Researcher: The site on this target, a WXG100 family type VII secretion protein from Bacillota, has a lone tryptophan in a loop among helices. I have a 93-residue minibinder to go with it.

Target: MAGTEVLTGRLIDVAKNLEDIIGRYNTTVNKVYQIGGEIDAMWDGPASNKFVSILGNDRERFNALAKMLNAYVETLRRDAAIYAKAESDALDILNTNKIR

Starting binder: MSEKKKEKIEKKLLKAFEELIEILIEILLIAFKDGIDEEAYEEFVEEILEEFEGLLALKDFSSFFTYFQKYLKEIFEEAFEEYERKYEEEFEK

How does it sit?

Modeller: Its first helix runs along the target from that tryptophan, Trp43, past Tyr25 to Ile21, and its third helix also makes contact. All structures and outcomes here are computed predictions, with nothing measured.

Researcher: The first trial mutates the binder's second helix with Ala40Lys+Glu51Ile. What happens?

Modeller: Predicted affinity increases, and this becomes the working design. Neither position had a steady contact. Now the pose shifts, Lys40 rests on the target's Tyr72, and Ile51 meets its Arg61, Phe62 and Leu65. Covering that largely hydrophobic patch plausibly helps, though the mutations share the credit.

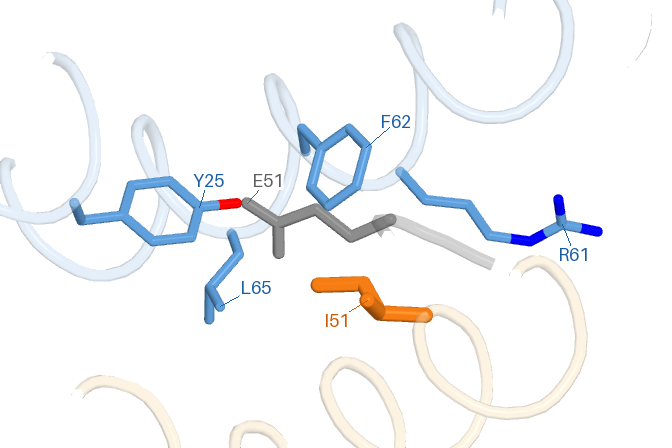
Glu51Ile near target Tyr25, Arg61, Phe62 and Leu65, with the old binder laid onto the new pose, the old side chain gray, the new one orange and target residues blue. Throughout, dashed lines are the polar contacts of just the one model drawn; the text follows the consensus of the predictions, so the two can differ.

Researcher: What about Leu20Ile+Phe44Asn?

Modeller: It scores below the working design and is dropped. Leu20, in the first helix, lay against target Tyr25 and Phe62, while Phe44, in the second, covered target Met68, Leu69 and Tyr72. The mutant cannot be placed reliably. Trading a hydrophobic ring for a small polar amide may hurt, as may reshaping the leucine.

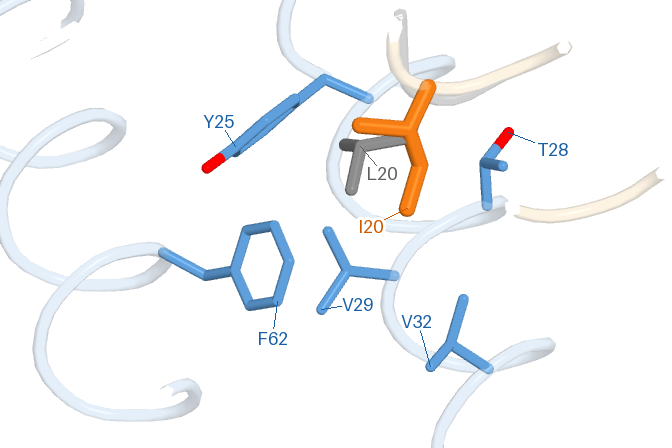
Leu20Ile beside target Tyr25, Thr28, Val29, Val32 and Phe62.

Researcher: And Glu47Leu+Gly54Ser, both in the second helix?

Modeller: That pair is predicted to be strongly deleterious, so it is discarded. Glu47 leaned on target Leu65 and Met68, and Gly54 grazed target Ile54 and Asp58. Serine might crowd a close approach that glycine permits, but with the new binding arrangement uncertain, neither mutation can be singled out.

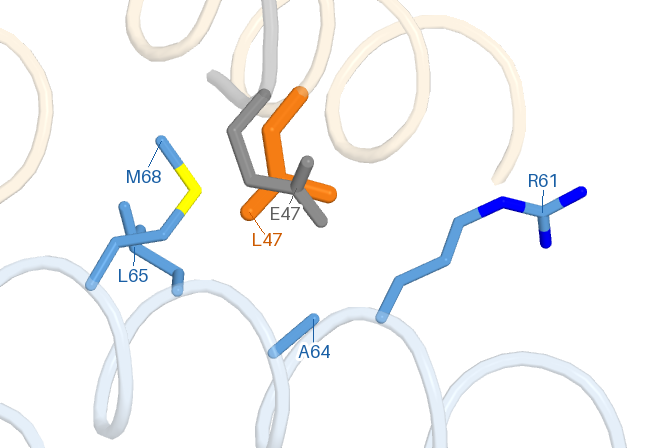
Glu47Leu with target Arg61, Ala64, Leu65 and Met68.

Researcher: How does Ala57Trp+Phe61Ile fare, further along that helix?

Modeller: It is predicted to be neutral and is not kept. Tryptophan only brushes target Ile54, as alanine did. Ile61 retains the phenylalanine's contacts with target Phe51 and Ile54, exchanging Lys50 for Ala47, so an aromatic ring seems dispensable there.

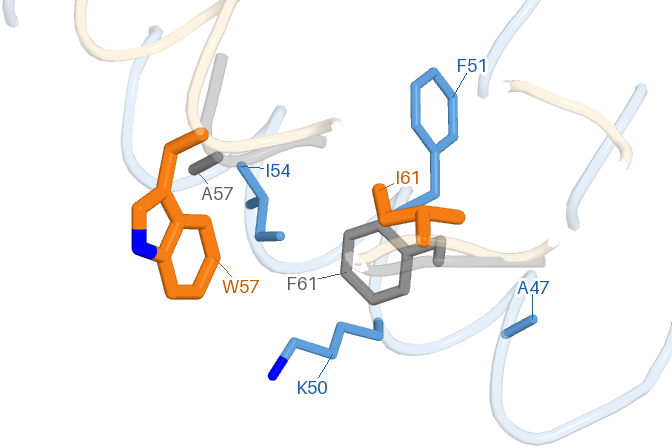
Phe61Ile and Ala57Trp near target Ala47, Lys50, Phe51 and Ile54.

Researcher: What does Ala31Leu do in the first helix?

Modeller: Predicted affinity increases greatly, making this the working design. Alanine had no lasting contact, whereas leucine reaches target Leu18 and Tyr72, apparently filling a hydrophobic gap. The binder's Asp34 also gains a hydrogen bond to that tyrosine, and its Phe44 picks up target Leu65.

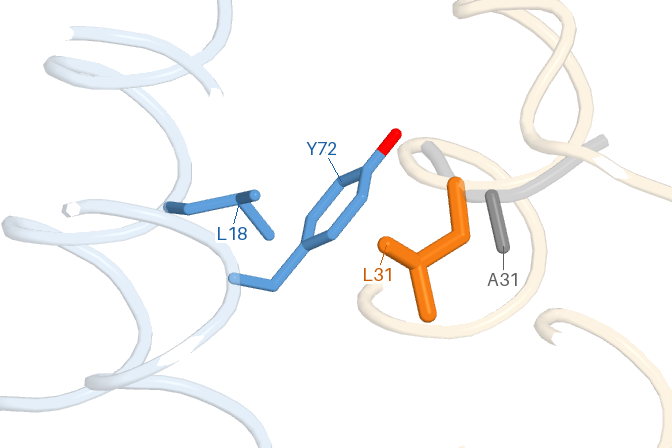
Ala31Leu beside target Leu18 and Tyr72.

Researcher: And Leu31Ile at the same position?

Modeller: It underperforms in silico, so leucine stays. Isoleucine touches the same target Leu18 and Tyr72, but the binder's Asp34 and Ile36 lose their contacts with the tyrosine. Branching closer to the backbone may fit less well and suit the helix less.

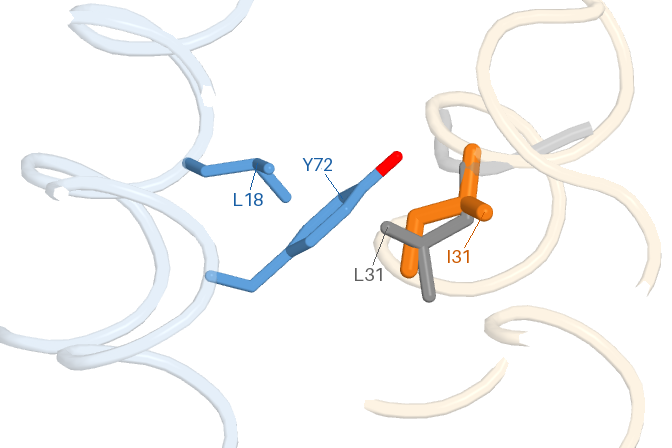
Leu31Ile against target Leu18 and Tyr72.

Researcher: What comes of Lys6Val+Leu55Lys?

Modeller: Predicted affinity decreases, and both are left behind. Near the binder's N-terminus, Lys6 lay against target Trp43, which the shorter valine hardly reaches. In the second helix, Lys55 contacts target Asp58 more fully than leucine did, but brings positive charge near target Arg61. Lost packing or repulsion could each contribute.

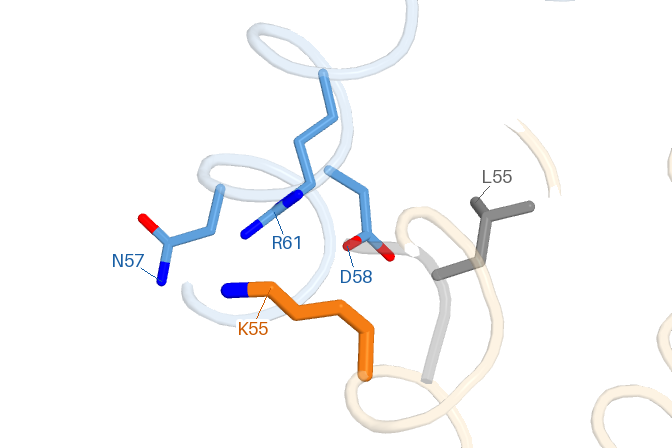
Leu55Lys near target Asn57, Asp58 and Arg61, with the old binder laid onto the new pose.

Researcher: How about Lys6Tyr+Ala57Val?

Modeller: It scores level with the working design, which stands. Tyr6 keeps target Trp43 and adds Met42, while Val57 gains target Ile54 where alanine had no steady partner. The extra contacts bring no evident benefit.

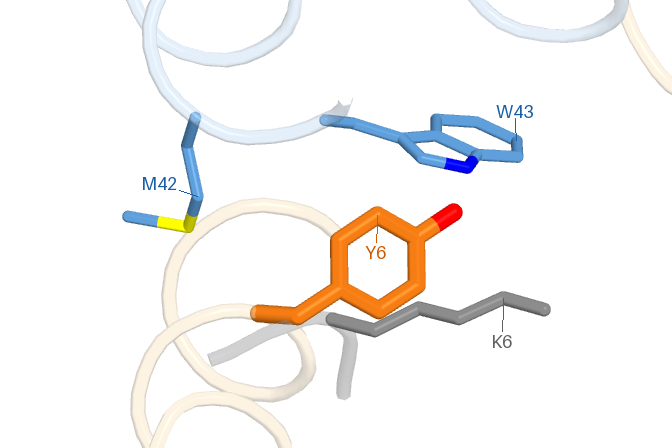
Lys6Tyr beside target Met42 and Trp43.

Researcher: And Ile9Tyr+Glu26Asp, both in the first helix?

Modeller: Predicted affinity is essentially unchanged, and neither is adopted. Tyr9 retains the isoleucine's partners, target Ile39 and Met42, and adds Glu38. The shorter Asp26 still touches target Ile21 but loses the salt bridge to Arg24. Either both effects are small or they cancel.

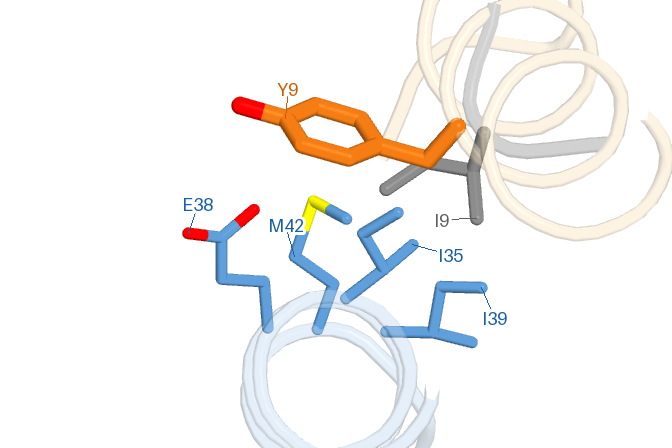
Ile9Tyr with target Ile35, Glu38, Ile39 and Met42.

Researcher: What is the outcome for Leu20Phe+Asp60Thr?

Modeller: It scores far below the working design and is set aside. Phe20 adds target Thr28 and Val29 to the leucine's Tyr25 and Phe62, while Thr60, in the second helix, gives up a faint contact with target Lys50. The ring may crowd its pocket, although this pair cannot establish that.

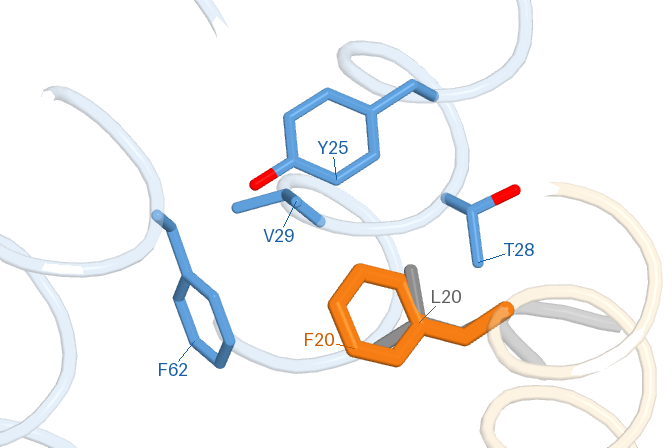
Leu20Phe among target Tyr25, Thr28, Val29 and Phe62.

Researcher: What about Glu47Arg+Leu58Ile?

Modeller: The predicted effect is neutral, so nothing carries forward. Arg47 merely skims target Ala64, Leu65 and Met68, where glutamate rested on the latter two. Ile58, also in the second helix, adds target Phe51 to the leucine's Ile54. The charge at binder position 47 seems to matter little, unless the isoleucine compensates.

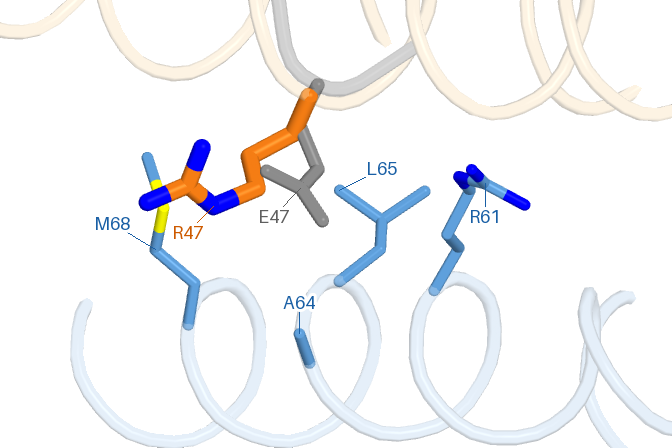
Glu47Arg near target Arg61, Ala64, Leu65 and Met68.

Researcher: And Asp34Gly+Glu47Leu?

Modeller: This outperforms the working design in silico and replaces it. At the end of the first helix, Gly34 gives up the hydrogen bond to target Tyr72 and most contact with Val14. Leu47 keeps target Leu65 and swaps Met68 for Arg61 and Ala64. Leucine may suit that surface, or glycine may ease the turn. Leu47's acceptance here casts suspicion on Gly54Ser in the earlier pairing, though the background differs.

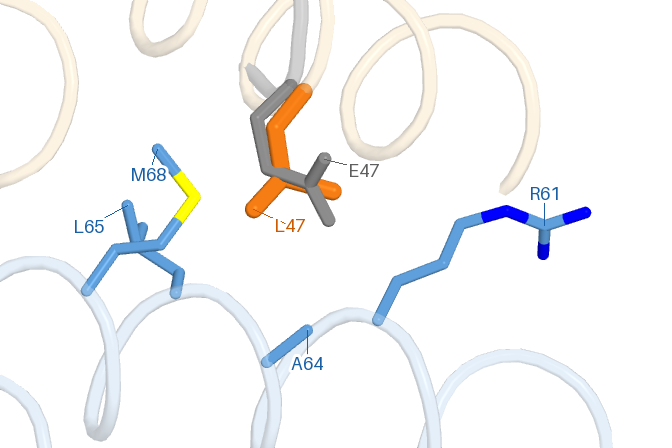
Glu47Leu beside target Arg61, Ala64, Leu65 and Met68.

Researcher: What does Glu10Leu do in the first helix?

Modeller: It scores about the same and is not retained. Neither side chain steadily contacts the target, so the added hydrophobic surface presumably has nothing to cover.

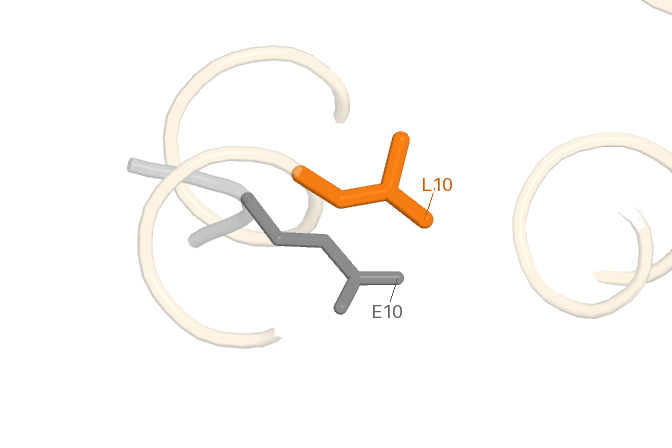
Glu10Leu, with no target residue close enough to be drawn.

Researcher: And the reversion Ile51Glu?

Modeller: It is predicted to be deleterious, so isoleucine remains. Glutamate keeps target Arg61, Phe62 and Leu65 and even hydrogen bonds to Tyr25, while the binder's Leu47 slips off target Arg61 and Ala64. The new bond probably cannot repay the cost of partly burying a charge. This lone mutation supports a contribution from Ile51 in the first trial.

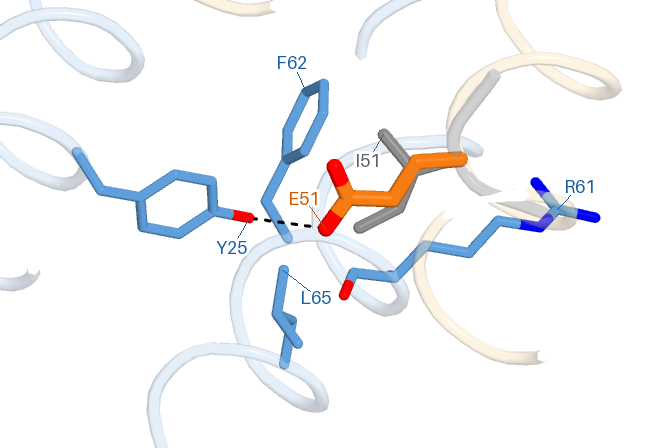
Ile51Glu with target Tyr25, Arg61, Phe62 and Leu65.

Researcher: How does Lys12Arg+Leu20Arg fare?

Modeller: Predicted affinity decreases sharply, and the working design holds. In the first helix, Arg12 preserves the lysine's contact with target Ile35 and salt bridge to Glu38. Arg20 keeps target Tyr25 and forms a salt bridge with Asp58, but leaves Phe62, as does the binder's Ile51. Disrupting that hydrophobic cluster is the likelier cause.

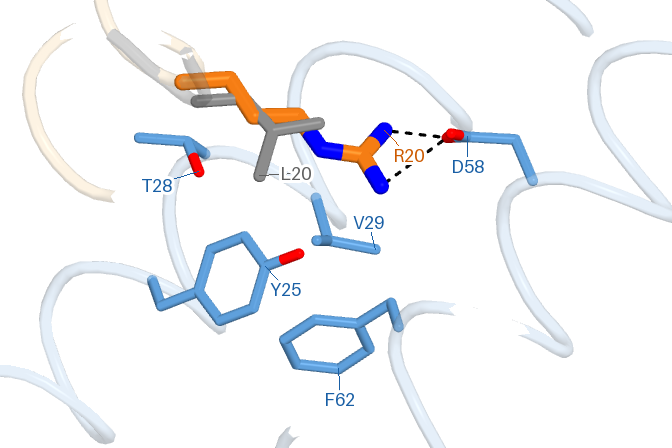
Leu20Arg near target Tyr25, Thr28, Val29, Asp58 and Phe62.

Researcher: What about Leu31Ala+Ile48Lys?

Modeller: The pair underperforms badly in silico and is not kept. Ala31 loses target Leu18 and scarcely reaches Tyr72. In the second helix, Lys48 contacts that tyrosine instead of the isoleucine's partner, target Leu65. The pose shifts, and the binder's Phe44 leaves target Leu65 and Met68. Undoing the earlier leucine gain probably hurts, and the lysine may too.

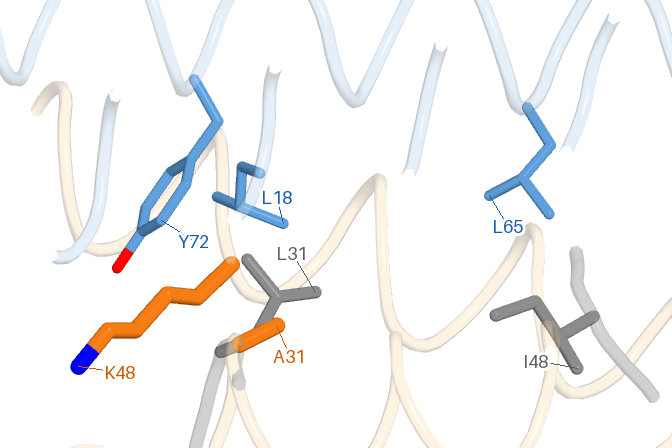
Leu31Ala and Ile48Lys with target Leu18, Leu65 and Tyr72.

Researcher: And Leu20His alone?

Modeller: It scores well below the working design, so leucine stays. Histidine keeps target Tyr25 and Phe62 and adds a hydrogen bond to Thr28, while the binder's distant Phe61 loses target Lys50 and Ile54. A flat, polar ring seems a poor substitute. Together with the paired mutations here, this suggests the pocket selects for both shape and hydrophobicity.

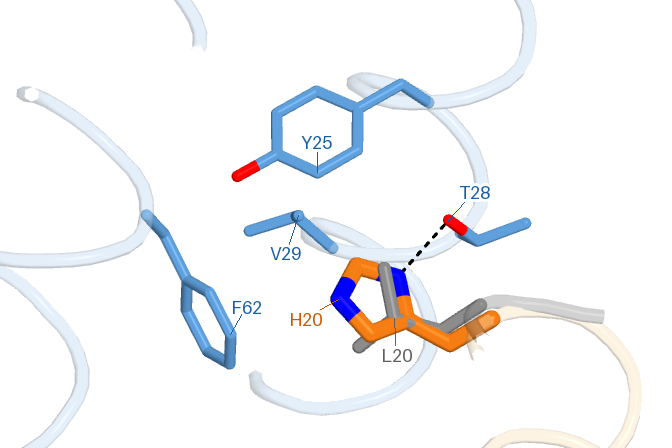
Leu20His among target Tyr25, Thr28, Val29 and Phe62.

Researcher: What happens with Phe44Ile+Phe68Met?

Modeller: Predicted affinity falls, and both phenylalanines are retained. Ile44 loses target Tyr72 and only grazes Leu65, Met68 and Leu69, all of which the ring covered. In the binder's third helix, methionine at 68 loses the contact with target Phe51. Both replacements are hydrophobic, so the missing quality is probably the rings' breadth, at one site or both.

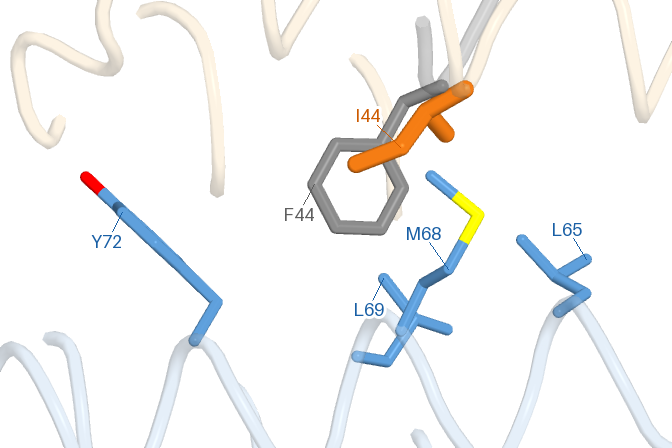
Phe44Ile near target Leu65, Met68, Leu69 and Tyr72.

Researcher: And Leu31Glu+Ile51Gln?

Modeller: These are predicted to be highly deleterious together and are dropped. Glu31 keeps target Tyr72 but loses Leu18, and Gln51 keeps target Phe62 but loses Arg61 and Leu65. Both put polar groups on hydrophobic patches, a likely cost that cannot be divided between them.

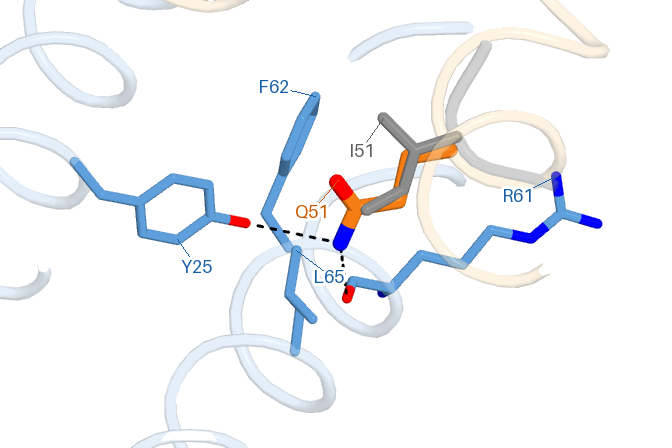
Ile51Gln beside target Tyr25, Arg61, Phe62 and Leu65.

Researcher: Which design is best overall?

Modeller: The one carrying Ala31Leu+Asp34Gly+Ala40Lys+Glu47Leu+Glu51Ile, which scores far above the start and has a confidently predicted interface.

Final binder: MSEKKKEKIEKKLLKAFEELIEILIEILLILFKGGIDEEKYEEFVELILEIFEGLLALKDFSSFFTYFQKYLKEIFEEAFEEYERKYEEEFEK

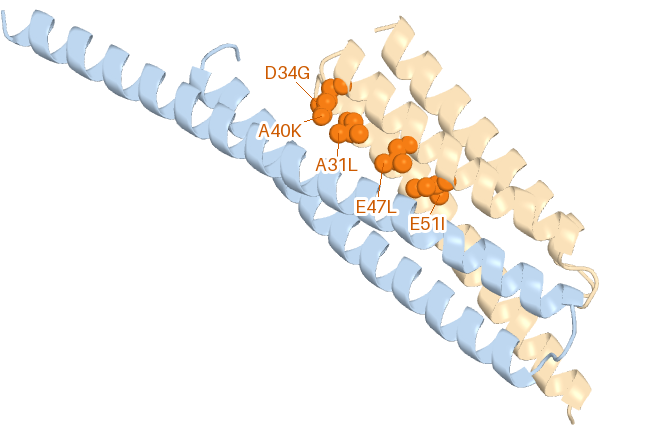
The whole final complex, with the target pale blue, the binder pale orange and side chains that differ from the start as orange spheres.

Researcher: So what does this target want from a binder?

Modeller: The predictions favor well-fitted hydrophobic side chains along its helices. The clearest cases are binder Leu31 against target Leu18 and Tyr72, binder Leu20 against target Tyr25 and Phe62, and binder Ile51 against target Arg61, Phe62 and Leu65. On evidence from paired mutations only, they also favor the broad ring of binder Phe44 over target Leu65, Met68, Leu69 and Tyr72, with binder Leu47 and Ile48 alongside.

Around target Trp43 and Phe51, the binder's Phe64 and Phe65 supply further packing, untested by mutation, and nearby binder positions 6, 9 and 61 tolerate some substitutions. Salt bridges to target Arg24, Lys31, Glu38 and Arg61 border the interface, with no demonstrated benefit of their own.

The predictions argue against polar or charged residues at binder positions 20, 31 and 51, even where they gain a hydrogen bond or salt bridge. They also caution against assuming that one hydrophobic shape can stand in for another at 20, 31 or 44, and offer no reward for adding hydrophobic surface that never reaches the target.